Biochemist: A tyrosine sits among charged and polar residues at this site on our target, a regulatory protein from Gammaproteobacteria.

The target sequence is: MLDPADFPNAIAFAFEAVGGIGAAAKVCDRSYQALNKWRQAACLPRTDYTGETQYAVLLATEAKHKGNGFEPTWLLSASSPHRVAA

The starting 66-residue minibinder is: SDIDLRFMDDRDWATWERRIEARLDALRAQGKLTGDDDLDDPIYKAVEAPVAAEVAVEHAKRHGLQ

The two are predicted to dock like this:
């Protein structure tokens, strides 16, 4: 069972939860290079936080199908560039 | 196009990344990349898929899969 605490950031966890960065890229319909940049930056593109894109939803949906589900809102808050500790 | 990367070991990942970066460097030198990842994403995809196919063939040869 995957544990978010075992990963360097929430993006890295989300990619493994869907079965790897390749599966994540397929789900998001974006290049590998784009997703690698999100993982290195530890955040999604600005458009996901504004609601213009729904990458967190796409990743969460696929992770759930693979038995590693998380809430899209959790990913957005855990990976926010202006992260506020709860 | 779908990239099935479950076969890839560390050697395959290194080869894939090296060849992708070489192709992107060439395009960058030609002024064909803007430097904006959102605008360049279709070019990244067009480069990534053929290299994945090359790496898959080489992986199979290296492991005796025909």

How are its variants judged?

Structural biologist: Each trial makes a substitution in the running best and is compared with it. Structures and outcomes alike are computed, so none reflects a measured affinity.

Biochemist: Imagine a binder that differs from the start only by L5I. How does its affinity compare?

Structural biologist: Predicted affinity is lower. L5, in a binder loop, rests against target G22, and the isoleucine variant has no reliable placement. Glycine allows a close approach, which branching near the binder's backbone may hinder.

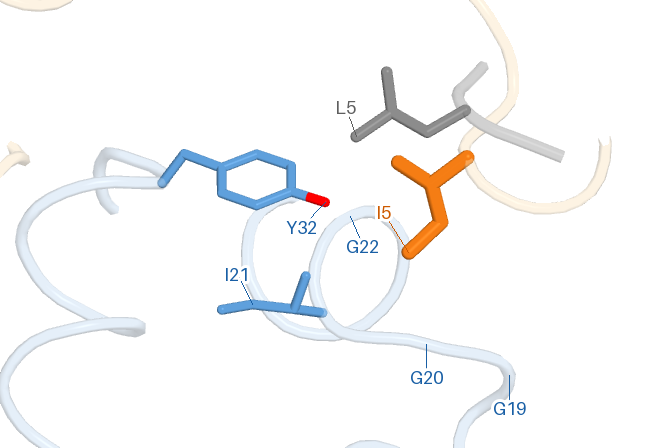
L5I laid onto the earlier pose near target G22 and Y32, with the old side chain gray, the new one orange and target residues blue. Each close-up shows one of several predicted models, with close polar atoms joined by dashes; a bond that most other predictions lack is treated as absent in the text.

Biochemist: Does the D2Q variant bind less well?

Structural biologist: Yes, less well in the prediction. D2, also in a binder loop, forms a salt bridge with target K26. The variant's pose is uncertain, but neutral glutamine cannot keep that charge pairing.

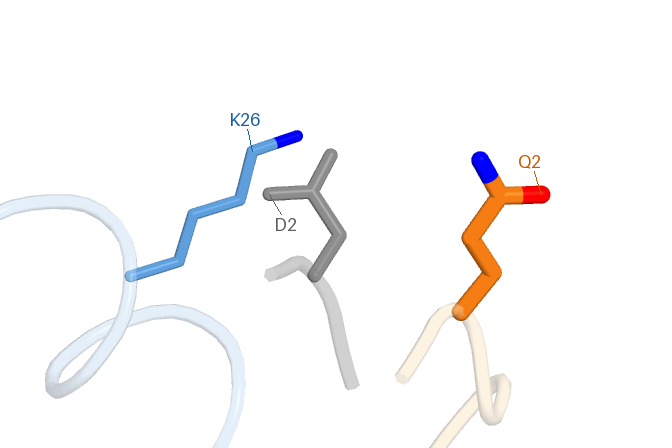
D2Q laid onto the earlier pose beside target K26.

Biochemist: Would E48T make the binder better?

Structural biologist: Probably not; it is modelled as worse. From binder helix 2, E48 lies against target S31 and Y32 and hydrogen bonds to the backbone of Y32 and Q33. Threonine gives no dependable pose and is probably too short to reach that backbone.

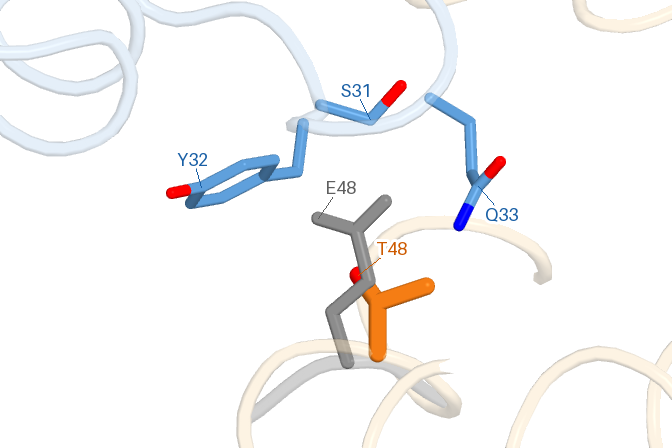
E48T laid onto the earlier pose with target S31, Y32 and Q33.

Biochemist: Is binding enhanced by Y44M?

Structural biologist: No, predicted binding is diminished. Y44 on binder helix 2 covers target S31 and Q33. No clear arrangement emerges with methionine, whose flexible chain may be a poor replacement for a flat ring.

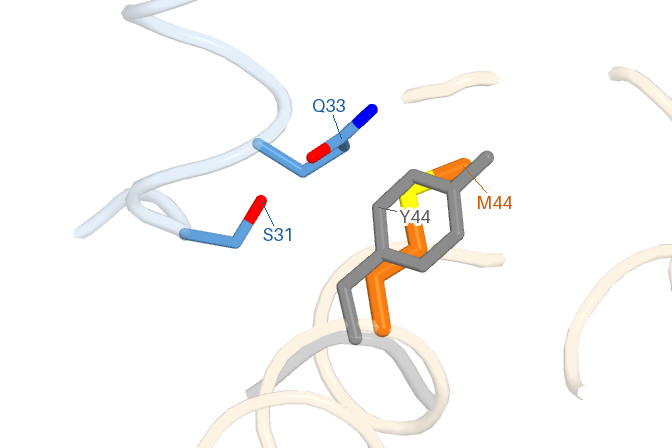
Y44M with target S31 and Q33.

Biochemist: Does K45Y leave binding increased, decreased or unchanged?

Structural biologist: Decreased, as computed. K45 on binder helix 2 makes a salt bridge with target D29, hydrogen bonds to its backbone and runs along R30 and S31. The variant cannot be placed with confidence, but losing the positive charge is a plausible cost.

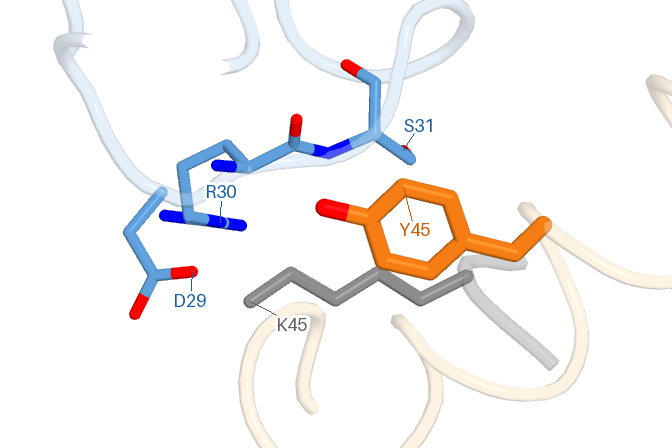
K45Y with target D29, R30 and S31.

Biochemist: How does I20F bind compared with the running best?

Structural biologist: It is expected to bind more weakly. I20 on binder helix 1 sits against target Q33. Phenylalanine may be too bulky there, though its pose is too uncertain to show a clash.

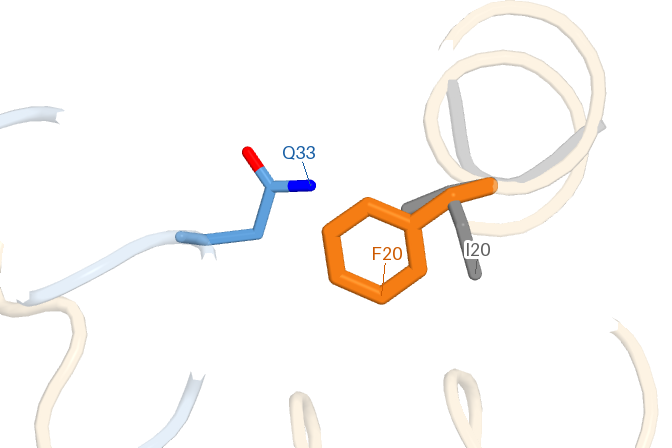
I20F laid onto the earlier pose beside target Q33.

Biochemist: Suppose the only difference is D41Y. What happens to affinity?

Structural biologist: It is predicted to fall. D41 on binder helix 2 nestles against target R30 and S31, forming a salt bridge with the arginine and hydrogen bonds with the serine's side chain and backbone. A large neutral ring is unlikely to reproduce this, and no convincing complex emerges.

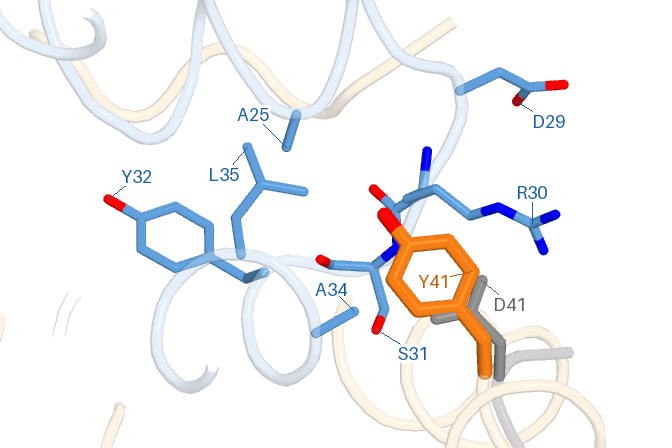
D41Y laid onto the earlier pose among target residues including R30 and S31.

Biochemist: Does D37T bind less well than the running best?

Structural biologist: Yes, less well, as modelled. D37 on binder helix 2 leans on target K37 and pairs with its charge. Threonine leaves the pose unresolved, and the missing salt bridge is a likely cause. The starting design remains the running best.

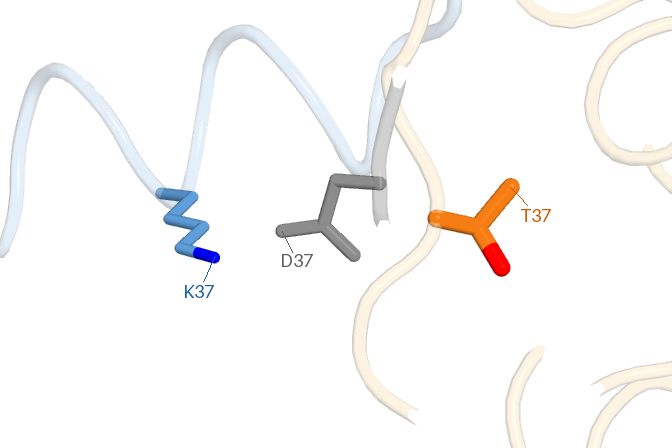
D37T laid onto the earlier pose beside target K37.

Biochemist: Would W13M make the binder better?

Structural biologist: Probably, yes; the prediction improves. W13 on binder helix 1 presses against target I21 and Y32, whereas methionine keeps no consistent contact with the target. The contacts do not explain the gain. W13M is carried forward.

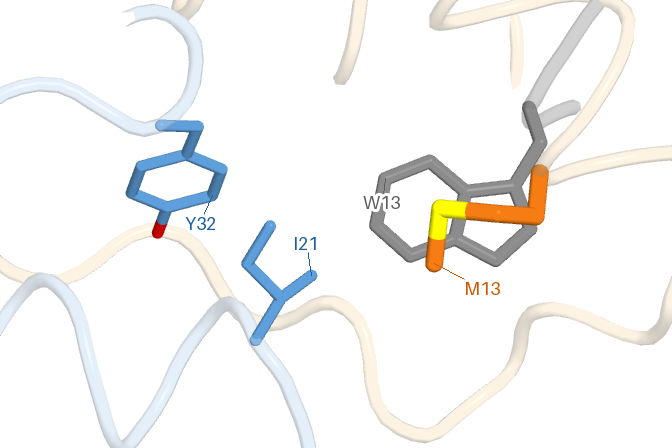
W13M with target I21 and Y32.

Biochemist: Is binding enhanced by adding W16F?

Structural biologist: Yes, predicted binding is greatly enhanced. Either ring at this helix 1 position meets target Y32, but with phenylalanine, binder M13 and I20 also close against that tyrosine. Binder D41 stops packing against target S31 while keeping its hydrogen bonds. The smaller ring may let its neighbours gather around the tyrosine. W16F joins the running best.

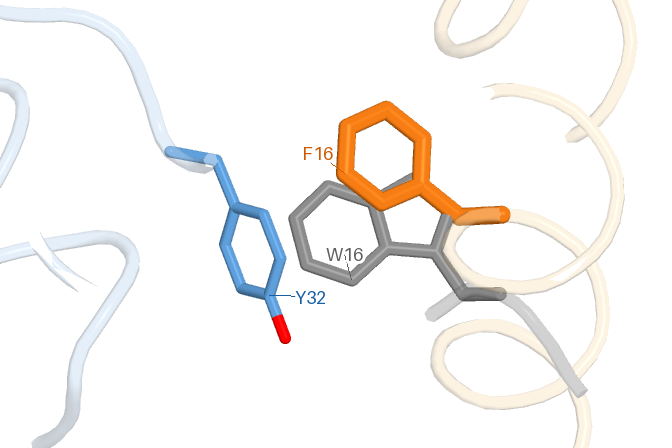
W16F with target Y32.

Biochemist: How would you classify the effect of E48Q on binding?

Structural biologist: Sharply decreased, in the prediction. Glutamine still touches target S31 and bonds to the Y32 backbone, but loses the packing against Y32 and the bond to the Q33 backbone. Glutamate can accept hydrogen bonds from backbone NH groups through both oxygens, so replacing one with a donor probably spoils the match.

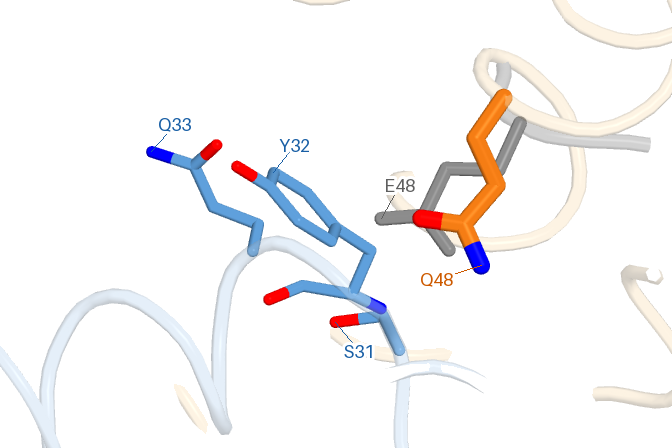
E48Q with target S31, Y32 and Q33.

Biochemist: Describe how I3Y binds compared with the running best.

Structural biologist: It is predicted to bind more tightly. I3, in a binder loop, only grazes target K26, and tyrosine brushes target K26, S31 and Y32. Its longer reach may help, but such faint contacts hardly explain the result. I3Y is kept.

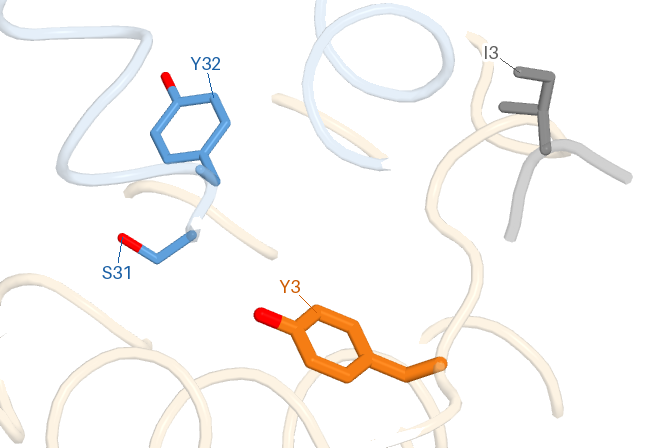
I3Y near target S31 and Y32, with the old binder laid onto the new pose.

Biochemist: Picture that design with just E48N added. How does its affinity compare?

Structural biologist: Computed affinity is lower. Asparagine hydrogen bonds to target Q33 but gives up glutamate's backbone bonds and its packing against S31 and Y32. Elsewhere, binder L5 and D37 lose their packing against target Y32 and K37, respectively, and binder K45 loses its bond to the target D29 backbone. Taken with threonine and glutamine, this suggests that both length and charge matter.

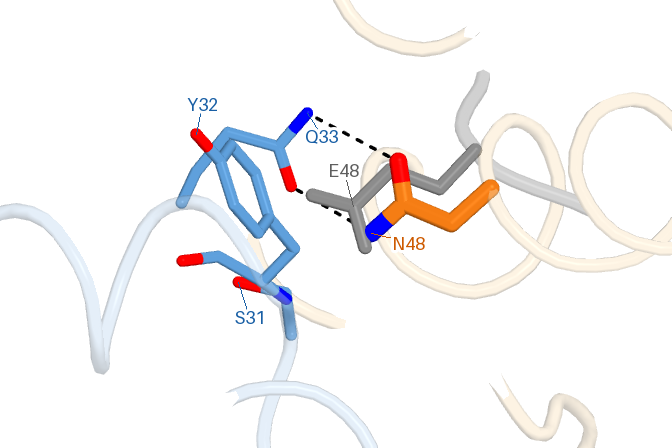
E48N with target S31, Y32 and Q33.

Biochemist: Does the D37K variant bind less well?

Structural biologist: Yes, it is expected to bind less well. The new lysine still touches target K37, and binder I20 gains contact with target Q33, but the salt bridge is gone and like charges meet. As with threonine, losing the acid seems to be the problem.

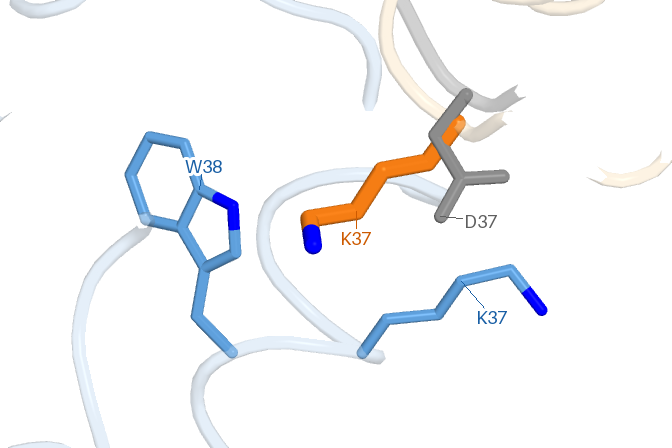
D37K with target K37 and W38.

Biochemist: Would D38E improve the binder?

Structural biologist: Probably not; the prediction is about the same. D38 on binder helix 2 forms a salt bridge with target R30, while glutamate only skims target R30 and T47. That bridge may be dispensable because binder D41 also pairs with the arginine. D38 stays.

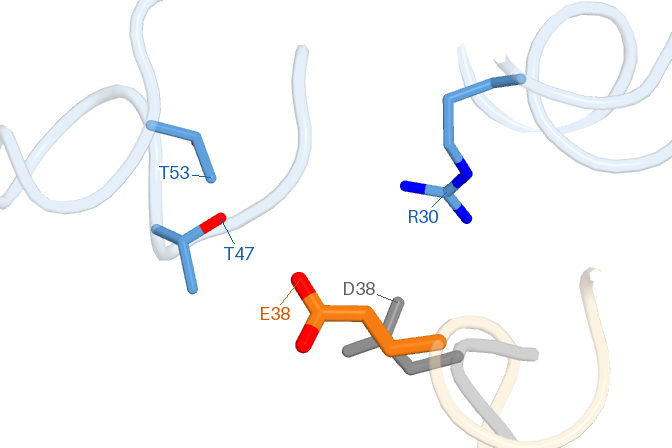
D38E with target R30, T47 and T53.

Biochemist: Is binding enhanced by M13Y?

Structural biologist: No, modelled binding is essentially unaltered. Binder M13 contacts target Y32. Tyrosine keeps that contact, adds packing against target I21 and hydrogen bonds to the target G22 backbone. The extra contacts bring no evident benefit, so M13 stays.

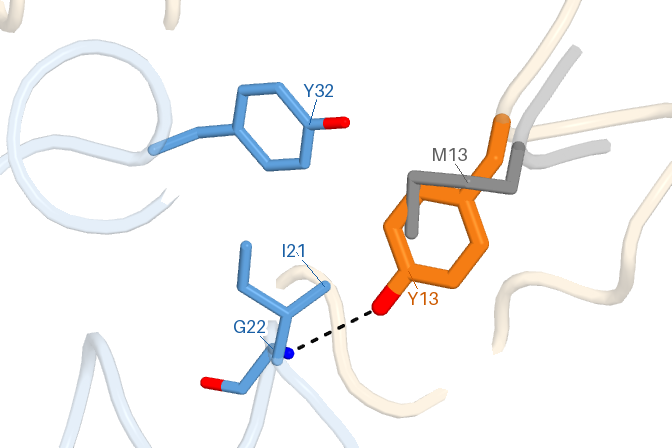
M13Y with target I21, G22 and Y32.

Biochemist: Which design is best overall?

Structural biologist: The one carrying I3Y, W13M and W16F, which has a confidently modelled interface and is predicted to bind far better than the start.

Its sequence is: SDYDLRFMDDRDMATFERRIEARLDALRAQGKLTGDDDLDDPIYKAVEAPVAAEVAVEHAKRHGLQ

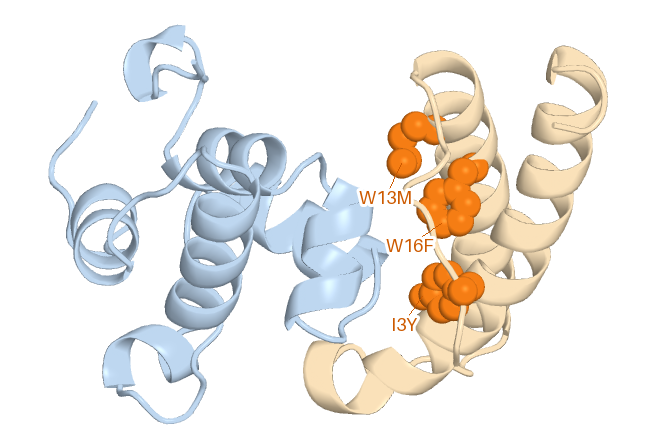
The whole final complex, with the target pale blue, the binder pale orange and the I3Y, W13M and W16F side chains as orange spheres.

Biochemist: What does this target want from a binder?

Structural biologist: The predictions favor a helix that matches the target's charges and exposed backbone. On the binder, that means glutamate at 48 for the backbone of target Y32 and Q33, aspartate at 41 for target R30 and S31, lysine at 45 for target D29, and an acid at 37 for target K37. Tyrosine at 44 supplies a ring over target S31 and Q33.

They also favor a hydrophobic cluster around target Y32, with binder F16 flanked by I20 and either methionine or tyrosine at 13. In the binder's loop, they prefer an acid at 2, tyrosine at 3 and leucine at 5.

The changes to avoid, on these predictions, are tryptophan at binder positions 13 or 16, phenylalanine at 20, and loss of charge at 37, 41, 45 or 48. At 48, even the similarly shaped glutamine carries a large predicted cost.